Designing a minibinder against a DUF4844 protein

The target is a DUF4844 domain-containing protein from Caulobacteraceae, or possibly one domain of it: MESYLIDPPADVIQRLDDLLATPKFAADGVLYSGIGDQVAREAAEAIVNAAIAKVRDIIGEPTNSTTVLEIFKAGLQRLDLMDTEDRERAACHIEEIMDCIGLESSQGLLNAFVYGFDVSDLAP

The starting design is a 78-residue minibinder: SKELVKKLEEEYKKLQEEVKPFVEEIEEDIERLKNDPSLSEQERKEILLRIFLDESQIEENTRKFLRENVEIMKKLAQ

Predicted structure:
């Protein structure tokens, strides 16, 4: 996993606060049916919001890309029982965090979560 | 509106078609790395590089779709 310093936009805190306020895992009526059970939806939302909050707490100081990717990994592990549709939406929410802070790549983390790619046995 | 729904559906279908060959190639490459004992060290490195590049392309396409359609998705989510 490649480590470098993230170069966030000047308004990164406002972007993260706006993202915190945006509903997660809600139906869009077209592509995503949403997590129907209100308690389950709120629990999944809280996991994503915790990741946003942790990133918000550190992004005001020089921040390594790998520190943020470990935050995402921990959050996604708590979502590991999700089906394919919910996994795709979780990845979309994480990509929005990446765009807020200027993180250029998840270095395969999101695709492994969504598609189930298993390269761990093959790592050099 | 119905126009926004149709546009979002078309853009999502486009995304799926664009990423599908990369996903399939990654799956095939992983299977080869696991099951082909004839691969040289150099061939393994080339396959791993291709997996990395294909993963990067999938993520780039997905993020572009999200950036281009986030406002439509917010409106539809109400």
């Amino acid at each position: 996993m490649e480590s470098y310093l993230i170069d966030p936009p000047a308004d990164v805190i406002q972007r993260l606060d706006d993202l915190l306020a945006t509903p997660k895992f809600a139906a869009d009526g077209v592509l995503y049916s949403g997590i129907g059970d209100q308690v389950a939806r709120e629990a999944a939302e809280a996991i994503v919001n915790a990741a946003i909050a942790k990133v918000r707490d550190i992004i005001g100081e020089p921040t390594n890309s790998t520190t943020v990717l470990e935050i995402f990994k921990a959050g996604l592990q708590r979502l590991d029982l999700m089906d394919t549709e919910d996994r795709e939406r979780a990845a979309c929410h994480i990509e929005e965090i990446m765009d807020c802070i200027g993180l250029e790549s998840s270095q395969g983390l999101l695709n492994a979560f969504v598609y189930g790619f298993d390269v761990s046995d093959l790592a050099p | 509106s119905k126009e926004l729904v149709k546009k979002l559906e078309e853009e999502y279908k486009k995304l799926q078609e664009e990423v599908k060959p990369f996903v399939e190639e990654i799956e095939e490459d992983i299977e080869r790395l696991k099951n082909d004992p004839s691969l040289s060290e150099q061939e393994r490195k080339e396959i791993l590089l291709r997996i990395f590049l294909d993963e990067s392309q999938i993520e780039e396409n997905t993020r572009k779709f999200l950036r281009e359609n986030v406002e439509i998705m917010k409106k539809l989510a109400q």

The site combines an acidic helical face (target E88, E95, E96 and D99) with hydrophobic patches at V30 and L31 and at Y115, F117, V119 and L122. The binder's first helix reaches both patches, while its second runs along the acidic face and the target's L103 to S106 loop. All structures and binding outcomes here are computed, and none comes from an experiment.

Round 1. With the starting sequence as the working design, what does I58F+E59Y do in the second helix?

Prediction: Computed binding goes down sharply. Binder I58 rests against target N111 and Y115, and binder E59 hydrogen-bonds to target S106, though it lies near the like-charged E95. The variant cannot be placed reliably. The aromatic rings may be too bulky here, but their effects cannot be separated.

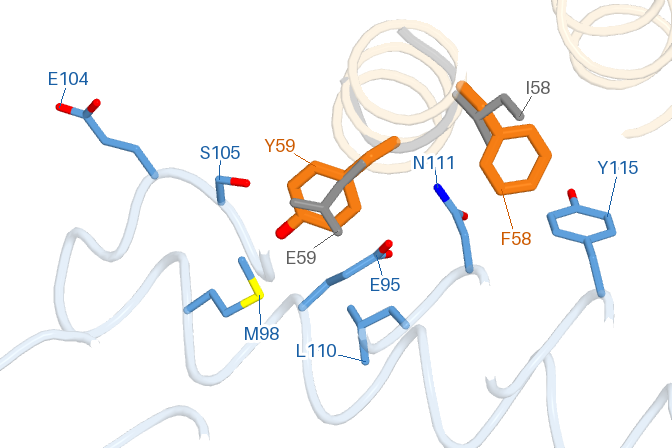
I58F+E59Y is overlaid on the earlier pose, with old side chains gray, new ones orange and target residues, including E95, N111 and Y115, blue. Throughout, dashed lines are the polar contacts of just the one model drawn; the description keeps to bonds found in a majority of the models.

Round 2. How does R63M, also in the second helix, fare?

Prediction: The predicted loss is large. Binder R63 lies against target E95 and M98, forms a salt bridge with D99 and hydrogen-bonds to the backbone of L103 and E104. Methionine has neither the charge nor the hydrogen-bond donors, which probably explains why no dependable pose emerges.

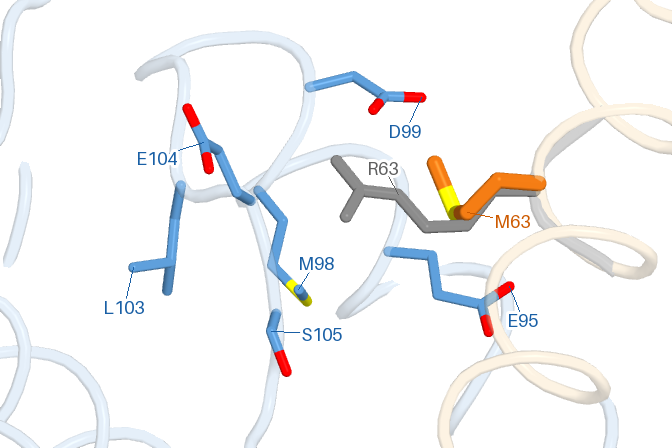
R63M is overlaid on the earlier pose beside target D99, L103 and E104.

Round 3. What happens with E55P+R63Y?

Prediction: The predicted effect is strongly negative. Binder E55, in the second helix, touches target F117 and makes a backbone hydrogen bond with N111. The variant's placement is uncertain, but proline may disturb the helix, and tyrosine cannot reproduce arginine's salt bridge.

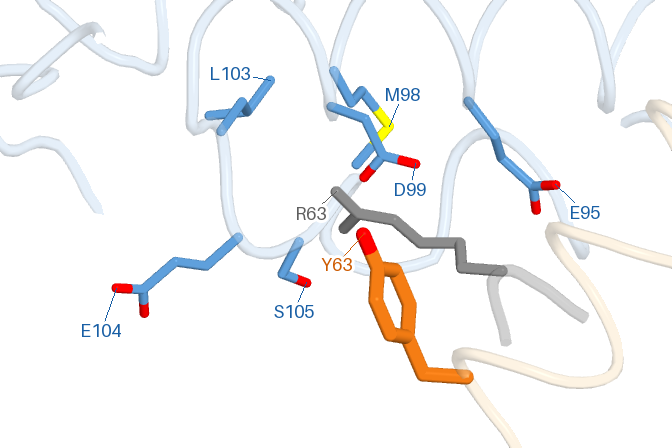
R63Y is overlaid on the earlier pose near target E95, M98 and D99.

Round 4. What does Q57E+T62R do to the second helix's fit?

Prediction: Computed binding goes up, and this becomes the working design. Binder T62 simply rests against target E95, whereas R62 adds a salt bridge to it and a hydrogen bond to N111. Binder position 57 has no lasting target contact either way, and E55 leaves target F117. A long, positive side chain on this acidic face is the likelier cause, though neither substitution is tested alone.

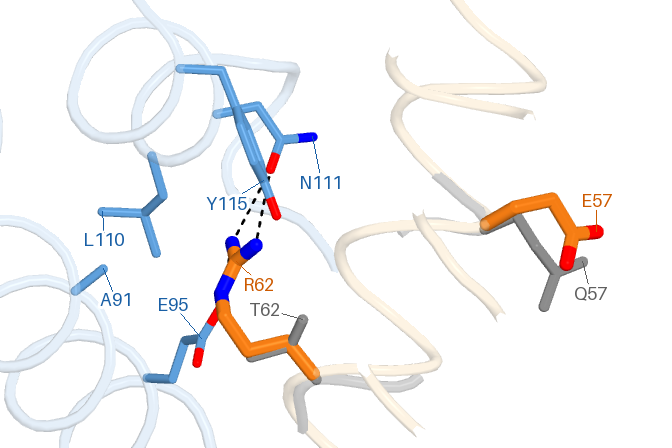
Q57E+T62R is shown with target E95, N111 and Y115.

Round 5. With arginine now at binder position 62, what does R63M do?

Prediction: It brings a large predicted loss. M63 only grazes target E95 and D99, giving up arginine's salt bridge and its hydrogen bonds to the loop. The neighboring arginine apparently cannot take over that job.

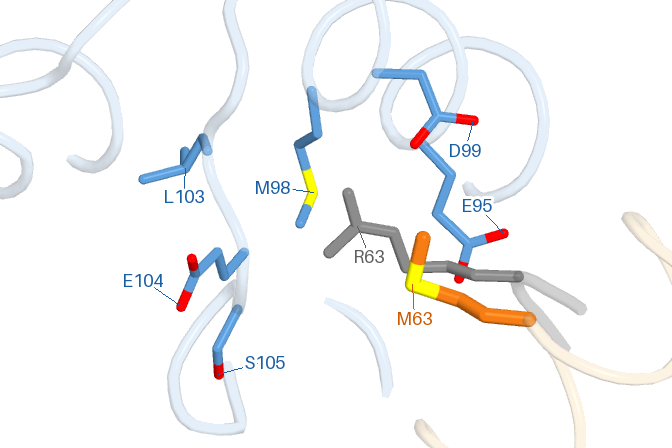
R63M is shown among target E95, D99, L103 and E104.

Round 6. How does E55L+R62T compare with the working design?

Prediction: Computed binding falls steeply, and no trustworthy pose is found. Threonine cannot keep binder R62's salt bridge to target E95, while leucine replaces a polar residue beside target N111. The starting design docks with T62, so E55L may well share the blame.

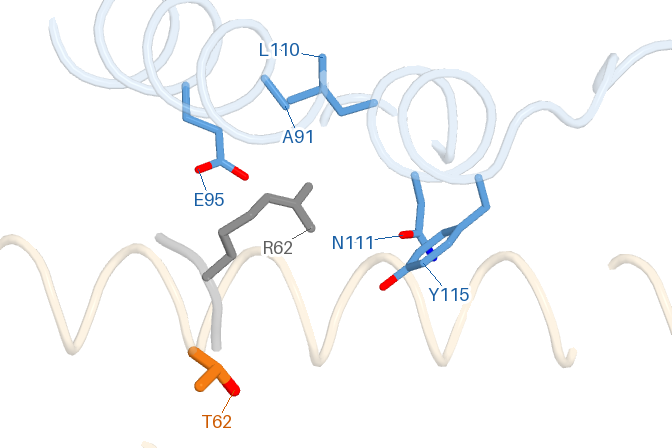
R62T is shown near target A91, E95 and N111.

Round 7. What follows from V5A, near the start of the first helix?

Prediction: There is a predicted gain, and V5A joins Q57E+T62R in the working design. Binder V5 sits against target V30, which the smaller alanine only brushes, and binder R62 loses its packing against target E95 while keeping the salt bridge. These contacts do not explain the gain. One possibility is that alanine, which favors helices more than valine does, steadies this end of the binder.

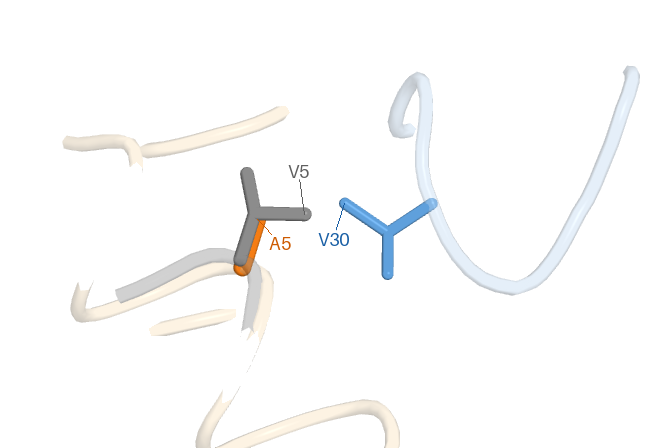
V5A is shown beside target V30.

Round 8. What about V19I+R63M, with one substitution in each helix?

Prediction: The predicted effect is heavily negative. Binder position 19 skims target Y115 with either residue. M63 does settle against target E95, M98 and D99, but arginine's polar bonds are gone, as is the salt bridge from binder K74 to target E96. Together with rounds 2 and 5, this suggests that packing alone is not enough at position 63.

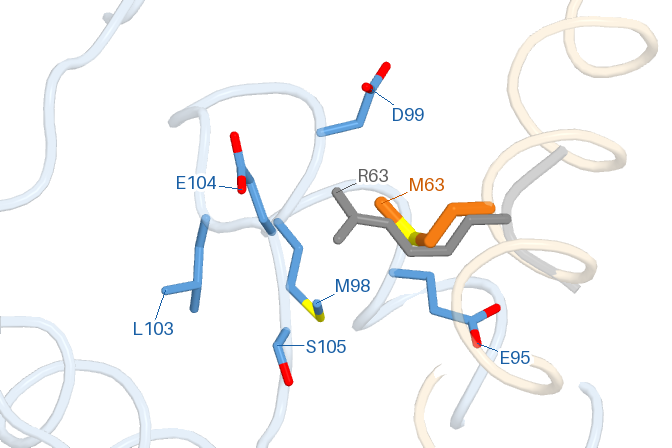
R63M is shown with target E95, M98 and D99.

Round 9. Where does V23I+E55N leave the design?

Prediction: Computed binding is about level, so the working design stays. In the binder's first helix, I23 meets target Y115 and F117 just as valine does. N55 keeps the backbone hydrogen bond with target N111 and gains further hydrogen bonding to it. Losses elsewhere, including binder I58's contact with target F117, may offset that.

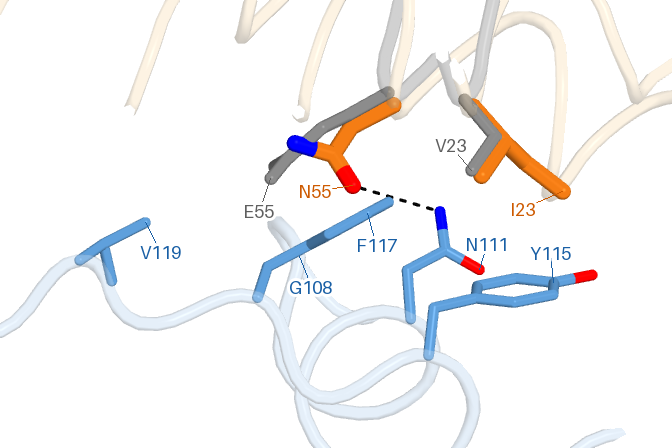
V23I+E55N is shown with target N111, Y115 and F117.

Round 10. What does V23I+E27R do in the first helix?

Prediction: The predicted effect is roughly neutral, and neither substitution is kept. Binder I23 preserves valine's contacts. R27 lies against target F117, as glutamate does, and adds a hydrogen bond to the backbone of Y115. Such a bond may be worth little if it merely replaces one with water.

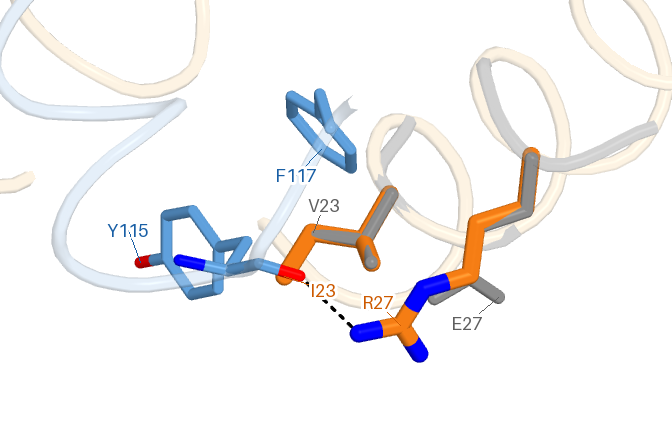
V23I+E27R is shown beside target Y115 and F117.

Round 11. How does the design respond to E55T+M73Y in the second helix?

Prediction: Computed binding drops far below that of the working design. Binder T55 adds contact with target G108 and hydrogen bonding to N111. Y73 presses on target D28, where methionine hardly reaches D28 and R89. Meanwhile binder I30, I58 and L66 lose contact with target V119, F117 and E95, respectively. That lost packing may outweigh the additions, but either substitution could be responsible.

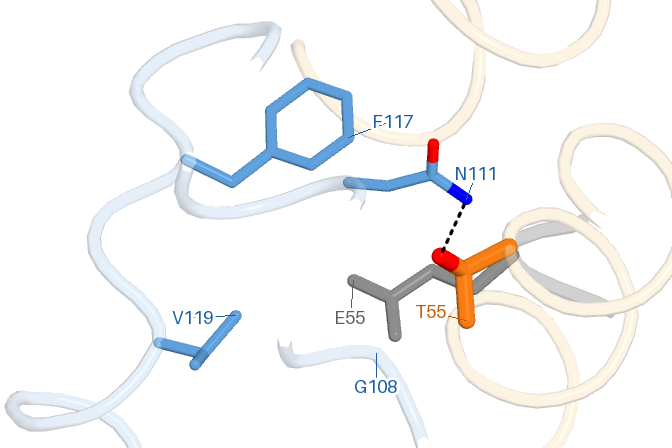
E55T is shown with target G108, N111, F117 and V119.

Round 12. What is the effect of V23Y+R67N?

Prediction: A large predicted loss follows, with no reliable placement. Binder V23 fits against target Y115 and F117, where tyrosine may be too large. Binder R67, in the second helix, forms a salt bridge with target D99 that the short, neutral asparagine cannot make. Either change could account for the result.

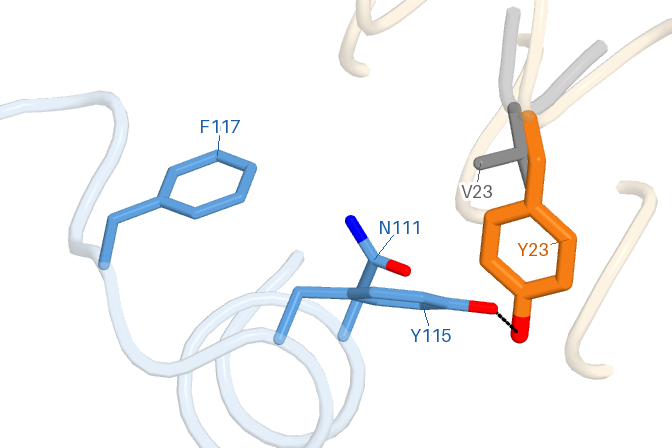
V23Y is shown near target N111, Y115 and F117.

Round 13. What comes of R62K+K74F in the second helix?

Prediction: The predicted effect is severely negative. In the working design, binder R62 now bridges target E88 and E95 and leans on Y115, while binder K74 pairs with target E96. The variant's pose is unresolved. Lysine keeps the charge but may not span both acids as arginine's broad tip does, and phenylalanine removes a positive charge from beside the acidic face.

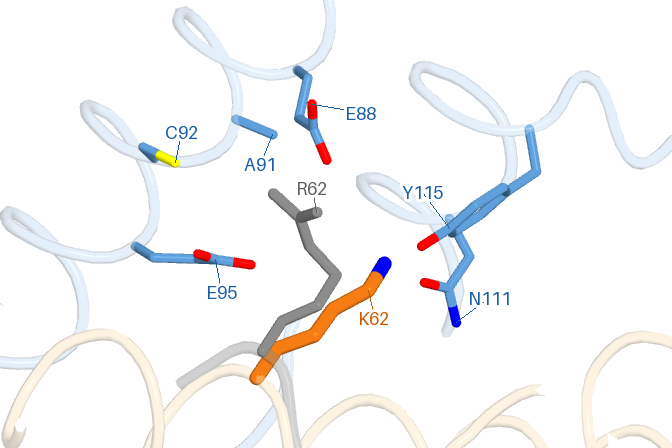
R62K is overlaid on the earlier pose near target E88, E95 and Y115.

Round 14. How does Y12R+I51T turn out?

Prediction: Computed binding goes down a long way. In the first helix, binder Y12 touches target L31 and hydrogen-bonds to E88, but R12 keeps only L31, despite its positive charge. In the second helix, T51 loses isoleucine's faint contact with target V119. The binder also shifts, pulling its V23, I26 and E27 off target F117, which may cost more than a new salt bridge from binder K45 to target D121 returns.

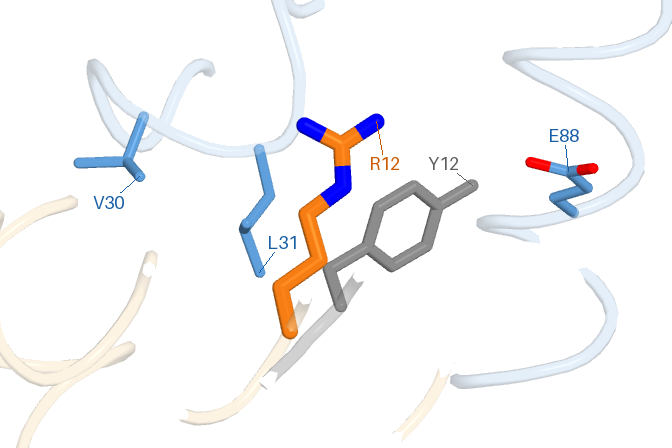
Y12R is shown with target V30, L31 and E88.

Round 15. What does V19I do alone?

Prediction: Computed binding is essentially unchanged, and the working design stands. Either residue only skims target Y115, while target F117 trades contact with binder E27 for contact with E55. This points to R63M as the cause of the loss in round 8.

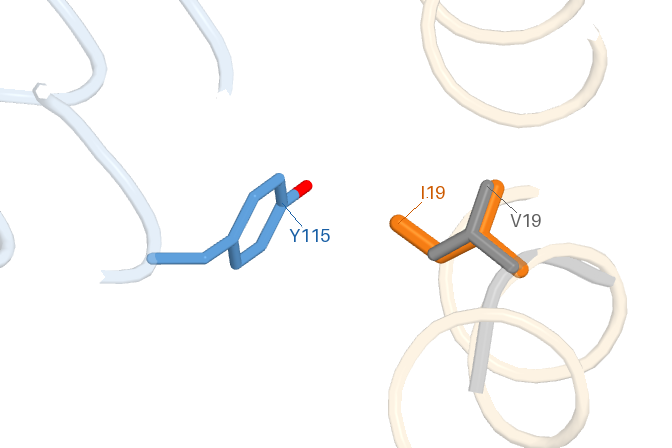
V19I is shown beside target Y115.

Round 16. What does V23I do by itself?

Prediction: There is no clear predicted gain or loss, so valine stays. Both side chains nestle against target Y115 and F117, and binder R62's added contacts with target E95 and N111 bring no evident benefit. The patch seems to accept an extra carbon without rewarding it.

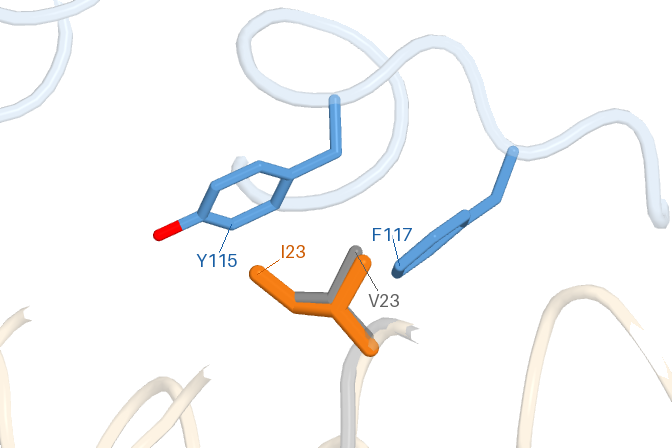
V23I is shown with target Y115 and F117.

The best design overall is V5A+Q57E+T62R, with a confidently modelled interface and a large predicted gain over the start: SKELAKKLEEEYKKLQEEVKPFVEEIEEDIERLKNDPSLSEQERKEILLRIFLDESEIEENRRKFLRENVEIMKKLAQ

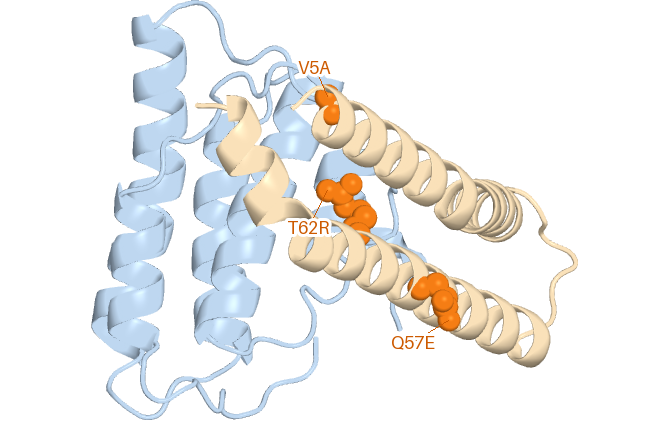
The whole complex shows the target in pale blue and the binder in pale orange, with V5A+Q57E+T62R as orange spheres.

The predictions favor long, positive side chains along the target's acidic face. The clearest case is binder R63, which ties target D99 to the nearby loop, and every variant replacing it shows a large predicted loss. Binder R62, R67 and K74 also pair with target acids, although the evidence for each comes from paired substitutions.

Around that center, the favored design keeps binder L8, Y12 and F65 against target L31, binder E59 hydrogen-bonded to target S106, and aliphatic side chains at binder positions 23, 26, 30 and 58 against target F117. Alanine is preferred to valine at binder position 5, while valine and isoleucine serve about equally at 19 and 23. The predictions argue against removing the interface arginines and, less certainly, against aromatic rings at 23, 58, 59, 73 or 74 and proline, leucine or threonine at 55. They do not favor gaining a polar contact at the price of the packing around target F117.